# Changing a minibinder against a YbhB/YbcL family protein

The target was a YbhB/YbcL family Raf kinase inhibitor-like protein from Acidithiobacillaceae. All structures and outcomes here came from comparing computer predictions of the interface, and none was measured.

Target sequence: MAEMKVFSTGIDPDDWIARRFTQTGDGRTPPIFWQHLPTDTKSLILLMEHREAEPGRKVQWLIYDLPPAAEGIHEDGPLPDGARLGRNDFGTMAYRPPEAGADHQLQHYDFILIATDLPTLGLAEGANWESVKGRLRKGGQDSDQLGPPPAADPRAREFHPLGHILDHAEFSGHFALDTDKHV

Starting design: SLSPFAQSVAQYMIRDLAEYSDAAAEEFKKEIAKILAEGGTQNEMMDRIVEVFEELKRRAKAALR

Here is the predicted structure of the unmutated complex.
Amino acid sequence: MAEMKVFSTGIDPDDWIARRFTQTGDGRTPPIFWQHLPTDTKSLILLMEHREAEPGRKVQWLIYDLPPAAEGIHEDGPLPDGARLGRNDFGTMAYRPPEAGADHQLQHYDFILIATDLPTLGLAEGANWESVKGRLRKGGQDSDQLGPPPAADPRAREFHPLGHILDHAEFSGHFALDTDKHV
Amino acid sequence: SLSPFAQSVAQYMIRDLAEYSDAAAEEFKKEIAKILAEGGTQNEMMDRIVEVFEELKRRAKAALR
Repeated sequence: MAEMKVFSTGIDPDDWIARRFTQTGDGRTPPIFWQHLPTDTKSLILLMEHREAEPGRKVQWLIYDLPPAAEGIHEDGPLPDGARLGRNDFGTMAYRPPEAGADHQLQHYDFILIATDLPTLGLAEGANWESVKGRLRKGGQDSDQLGPPPAADPRAREFHPLGHILDHAEFSGHFALDTDKHV
Repeated sequence: SLSPFAQSVAQYMIRDLAEYSDAAAEEFKKEIAKILAEGGTQNEMMDRIVEVFEELKRRAKAALR
């Protein structure tokens, strides 16, 4: 049985991000494709994180309410109908292209796709990653937040349901100054 | 045949291969045609297409070194 997958043609796993997707290039959004989603998936969340950011990882691209039937996101194209663009950790509703690090150090960007059983998170466009996470049950072996919910107030769930994380997939790319020698 | 979105994926793949090697892009087109002729579900066909794409890109990159 195949595992949930996410990939981009312009970004091989653990390889260079094509210049057209970076700040030194065109800053276009990369195409994102998914396969083998869990059967109960009702919407997806995509984020790109800068791994080496300080004081911790920063979200540079956030999309939620992605419809599974879209199969992916086109390069630099409009998002699929129903998808909502979130606010990145720089305070803008935008894709923030990968940027060069100090001293030409490689900077790694993780692209993470999360499958949930909510058809919508019920958030207005421009929600940040903290708000998006808040619509999902939290993980923890002592709390059952990733499994079936405990017998909590059922009326609260019916009126304000939280979603489960059904599965996730990811790939990483990297970028540094002078990456264009290989494009 | 492939869905419209999957067709776009194949076109992105062809374009990206052509940046390394026109010969690799042409070989990939032939492999896609074989995969479509063999048939199967879209998931099965796309799995094979992705596998071939990754292999041809790996070979094209190695040839540039």

The 65-residue binder rested on the target through its first and third helices. On helix 1, Phe5 and Val9 lay against target Phe33, Tyr12 reached into the target's loops, and Arg15 and Asp16 formed salt bridges with target Glu75 and Arg20, respectively. On helix 3, Asp47 hydrogen-bonded to target Gln35 and His36, Val50 covered target Phe7, and Lys57 and Lys61 met the acidic loop carrying target Asp12 and Asp15.

Each mutant was made from the best design so far, called the template. Residues not marked as the target's belong to the binder.

1. The first mutant modeled was S3Y with K57N, and it appeared to impair binding severely. Ser3 had hydrogen-bonded to target Glu71, which the tyrosine only grazed, and Gln42 lost its bond to the same glutamate. Neutral Asn57 hydrogen-bonded to target Asp12 but gave up the lysine's salt bridge there and its bond to the backbone of target Thr9. Either change could have been responsible, and neither was kept.

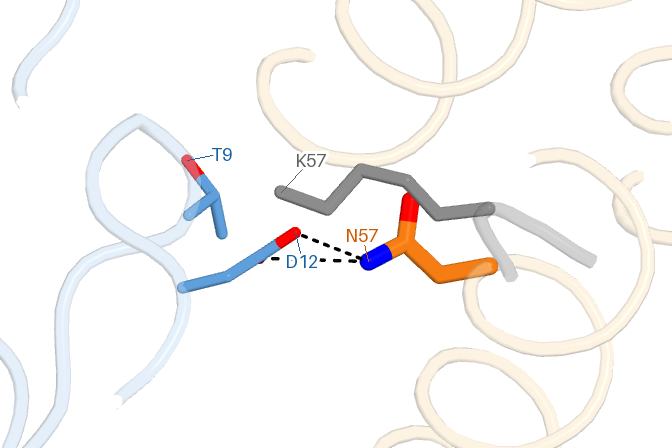
K57N is shown beside target Thr9 and Asp12, with the old side chain gray, the new one orange and target residues blue. These views use one predicted model apiece and draw its polar contacts as dashes; the text goes by what most predictions agree on, which may be fewer bonds.

2. After E19K and I32V, the predicted interface was about as stable as before. Glu19 had scarcely reached target Arg20, so the like charge of Lys19 may have been too peripheral to matter. Position 32, on helix 2, had no lasting target contact with either side chain. The template stayed.

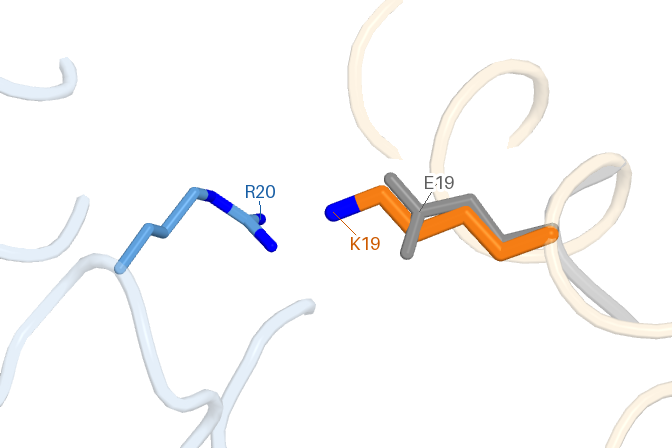
E19K is shown beside target Arg20.

3. Set against the template, the R15Y and Q42K mutant was predicted to bind less well and was dropped. Tyr15 removed a positive charge near target Arg20, but also the salt bridge to target Glu75. Lys42 lost the glutamine's hydrogen bond to target Glu71 and, despite its complementary charge, formed nothing steady instead. Asp16 also let go of target Thr9 and Arg20 and sat near the like charge of target Asp12.

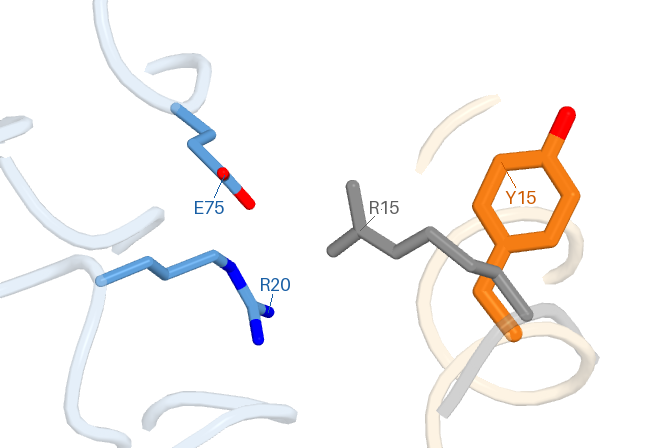
R15Y is shown with target Arg20 and Glu75.

4. The model estimated that Y12Q with D47L greatly diminished binding. Tyr12 had lain against target Thr9, Pro31 and Glu75 while hydrogen-bonding to target His74 and the Glu75 backbone. Glutamine lacks that broad ring, and leucine cannot reproduce the bonds from Asp47 to target Gln35 and His36. These explanations remained inferences because the mutant could not be placed reliably. It was discarded.

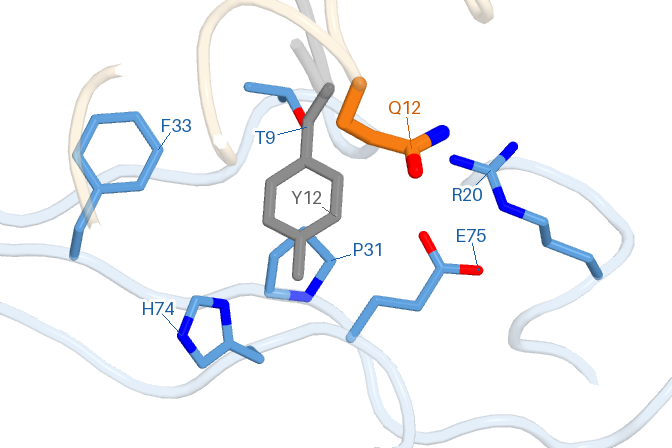
Y12Q is shown among target Thr9, Pro31, His74 and Glu75.

5. Between the template and the Y12Q and D16W mutant, the better predicted binder was by far the template, which stayed. The Tyr12 ring was again missing, and a bulky, neutral tryptophan replaced the carboxylate that had linked target Thr9 and Arg20. No dependable arrangement emerged, so the new contacts were unknown.

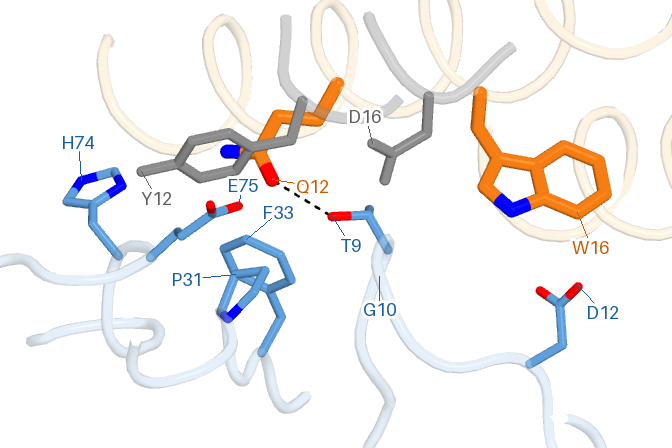
Y12Q and D16W are shown with target Thr9, Asp12, Pro31 and His74.

6. Modeled next was F5M with D16E, which appeared to enhance binding. Flexible Met5 kept the phenylalanine's contacts with target Phe33, Glu71, Gly72 and His74, though not Ile73. The longer Glu16 preserved the salt bridge to target Arg20 and rested against target Thr9 instead of hydrogen-bonding to it. Val9 gained contact with target Phe7, while Lys57 lost its bond to the target Thr9 backbone. Helix 1 may have settled more comfortably, though neither change could be credited alone. This mutant became the template.

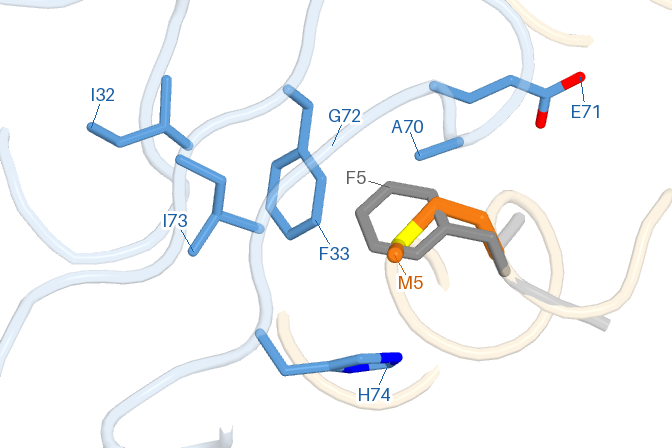
F5M is shown against target Phe33 and the stretch from Ala70 to His74.

7. With Y12W and K61W, the modeled interface was far less stable, and both were dropped. Tryptophan is aromatic but larger than tyrosine and lacks its hydroxyl, so it may not have suited the site by target Pro31 and His74. At position 61 it removed the charge that had paired with target Asp12 and Asp15. The binder's placement was too uncertain to say more.

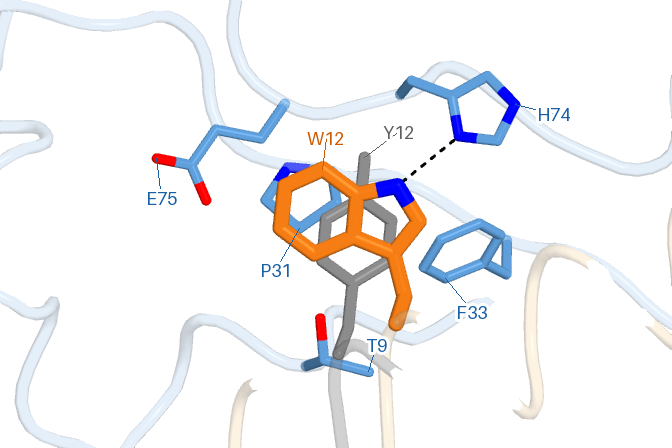
Y12W is shown among target Pro31, Phe33, His74 and Glu75.

8. Compared with the template, the E16T and D47E mutant had far inferior predicted binding. Short, neutral Thr16 bonded to the backbone of target Thr9 but lost the salt bridge to target Arg20, which Glu19 took over without rescuing the design. Glu47 only brushed target Gln35 and His36, suggesting that the aspartate's hydrogen bonds depended on its length. Asn43 also lost contact with target His36. The template stayed.

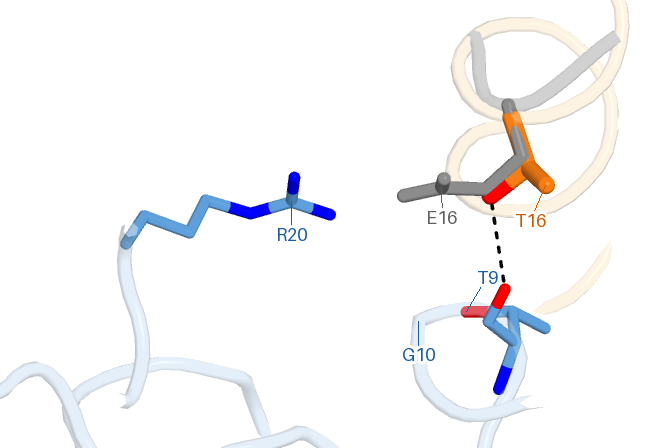
E16T is shown with target Thr9, Gly10 and Arg20.

9. By the model's estimate, E16Y with E19D sharply diminished binding. Tyr16 engaged target Asp12 in place of Thr9 and Arg20, and Asp19 picked up a contact with target Val183. These gains apparently did not repay the losses, which extended to Met13 against target Thr9 and the bridge from Arg15 to target Glu75. Neither change was kept.

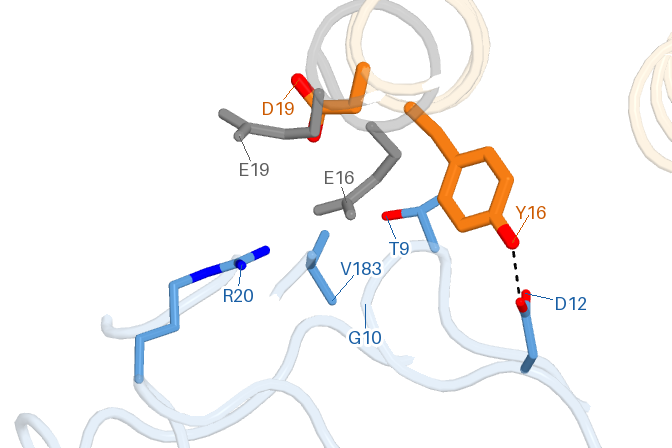
E16Y and E19D are shown with target Thr9, Asp12, Arg20 and Val183.

10. Of the template and the N43Q and V50I mutant, neither was clearly the better predicted binder. Gln43 added a hydrogen bond to target His36, and Ile50 covered target Phe7 as valine had. A new hydrogen bond often gains little because it replaces bonds to water, which may have applied here. The template was retained.

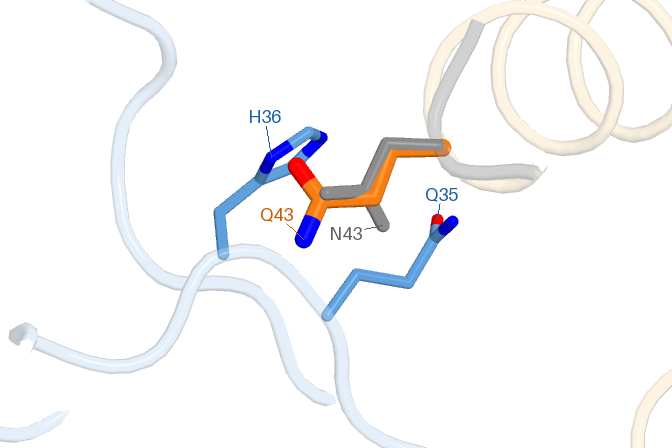
N43Q is shown beside target Gln35 and His36.

11. When V9A and Y20L were modeled together, they appeared to enhance binding. Val9 had touched target Phe7 and Phe33, whereas the smaller alanine touched only the latter. Position 20 made no persistent target contact before or after. The contacts did not explain the gain, and either change might have produced it. Both entered the template.

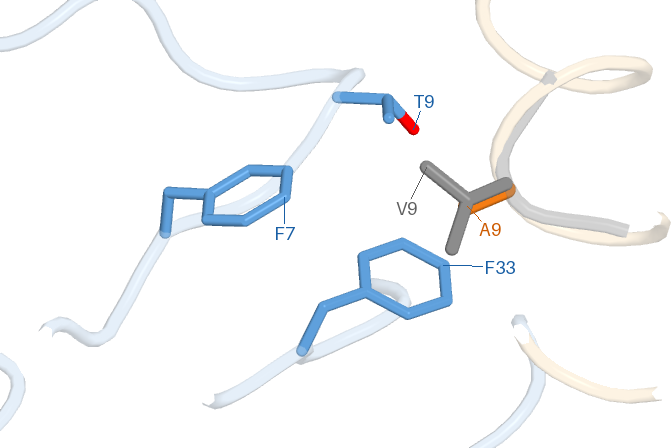
V9A is shown with target Phe7, Thr9 and Phe33.

12. Following Y12F and K61T, the computed interface was much less stable, and the template stayed. Phenylalanine kept the ring but lacked the hydroxyl for hydrogen bonding near target His74 and Glu75, while threonine could not form salt bridges with target Asp12 and Asp15. With two changes and no trustworthy placement, the loss could not be pinned on the hydroxyl alone.

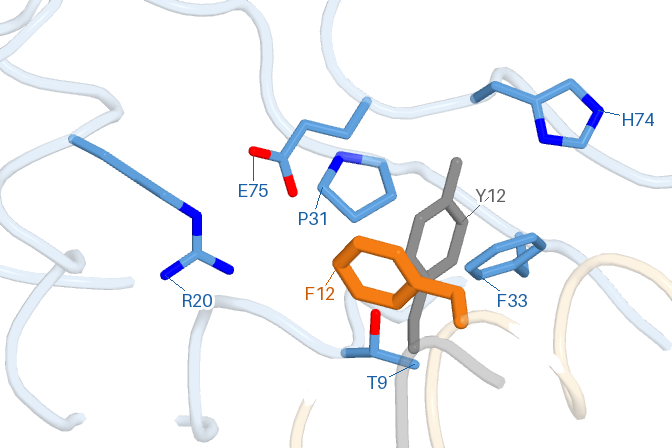
Y12F is shown among target Pro31, Phe33, His74 and Glu75.

13. Set beside the template, the E16Q and K57R mutant was predicted to bind far less well and was discarded. Arg57 kept the lysine's contacts with target Asp12. Gln16, similar to glutamate in size but uncharged, bonded to the target Thr9 backbone and lost the bridge to target Arg20, making it the likelier cause. The polar links from Tyr12, Arg15 and Gln42 to target His74, Glu75 and Glu71, respectively, also disappeared.

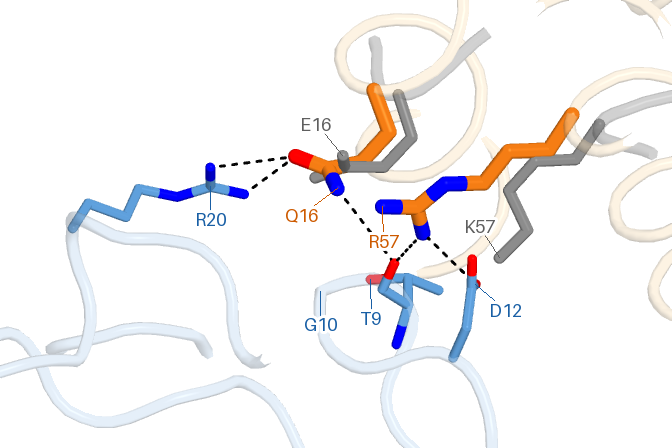
E16Q and K57R are shown with target Thr9, Asp12 and Arg20.

14. The model estimated that M5R with M13F greatly reduced binding. Charged Arg5 left the ring of target Phe33 and hydrogen-bonded to the backbones of target Trp34 and Ala70. Phe13 reached that ring while keeping the methionine's contacts with target Phe7 and Thr9. The binder shifted, perhaps to accommodate these side chains, separating Ala9 from target Phe33, breaking the bond from Tyr12 to target His74 and bringing Glu16 near the like charge of target Glu75. The template stayed.

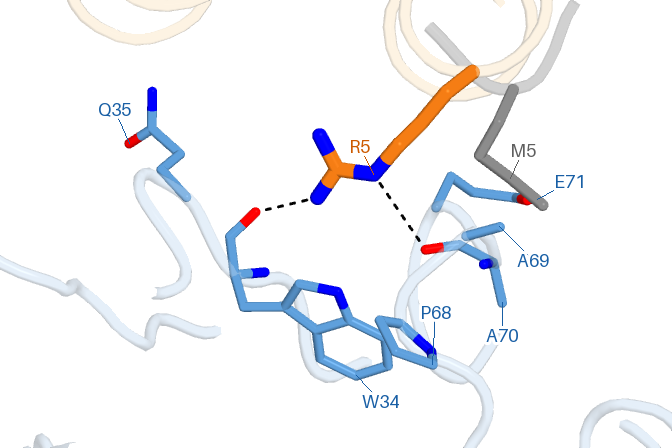
M5R is shown near target Trp34, Ala70 and Glu71, with the old binder laid onto the new pose.

15. Between the template and the M5W and V50Y mutant, the predictions strongly preferred the template, which was kept. Trp5 still touched target Phe33 and Glu71 but no longer target Gly72 or His74, and Tyr50 remained on target Phe7. The larger rings may have propped the surfaces apart, since Gln42 lost its bond to target Glu71 and Lys61 its bridge to target Asp15.

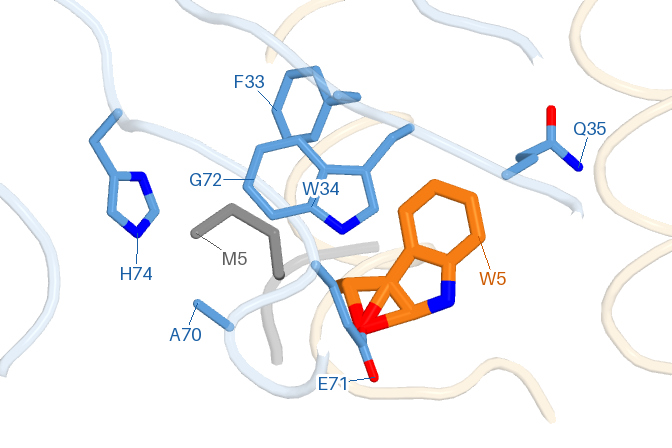
M5W is shown with target Phe33, Glu71, Gly72 and His74.

16. The mutant modeled here was S1Q with F53Y, and it appeared to leave binding essentially unaffected. Position 1 had no regular target contact in either form. Phe53 had only skimmed target Thr9, and the tyrosine added a hydrogen bond to that residue's backbone without evident benefit. Neither change was adopted.

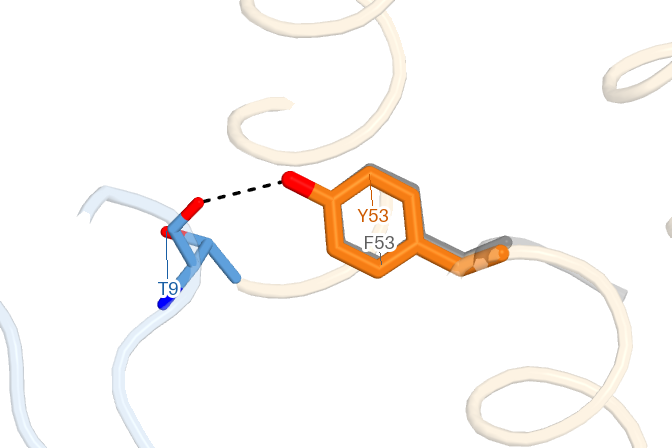
F53Y is shown beside target Thr9.

The best design was mutant 11, carrying F5M, V9A, D16E and Y20L. It was predicted to bind better than the starting design, and its interface was modeled with confidence.

Final design: SLSPMAQSAAQYMIRELAELSDAAAEEFKKEIAKILAEGGTQNEMMDRIVEVFEELKRRAKAALR

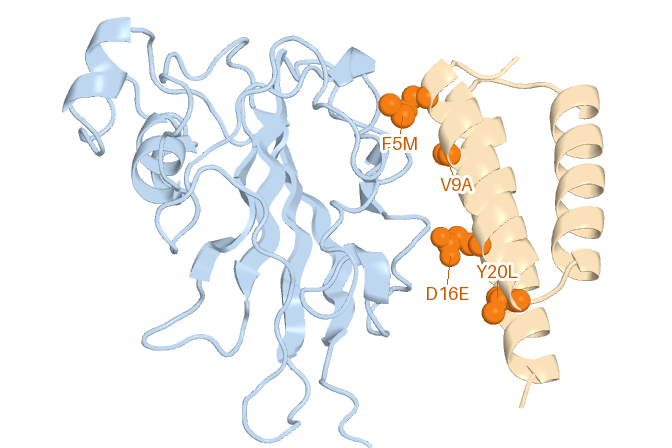
The whole final complex is shown with the target pale blue, the binder pale orange and the side chains changed by F5M, V9A, D16E and Y20L as orange spheres.

Because changes came in pairs, the preference at any one position remained an inference. Over target Phe7 and Phe33, the predictions favored nonpolar side chains of modest size: Met5, Ala9, Met13 and valine or isoleucine at 50. Beside these they favored tyrosine at 12, with a ring for packing and a hydroxyl for hydrogen bonding, and an acidic residue at 16 facing target Arg20. Every mutant lacking either that tyrosine or that acid fared far worse.

Around this center, the favored designs kept Arg15 opposite target Glu75, Ser3 and Gln42 at target Glu71, Asp47 at target Gln35 and His36, and lysines at 57 and 61 by the target's acidic loop. The predictions argued against removing these charge pairs, putting arginine at 5, or crowding the nonpolar patch with larger rings.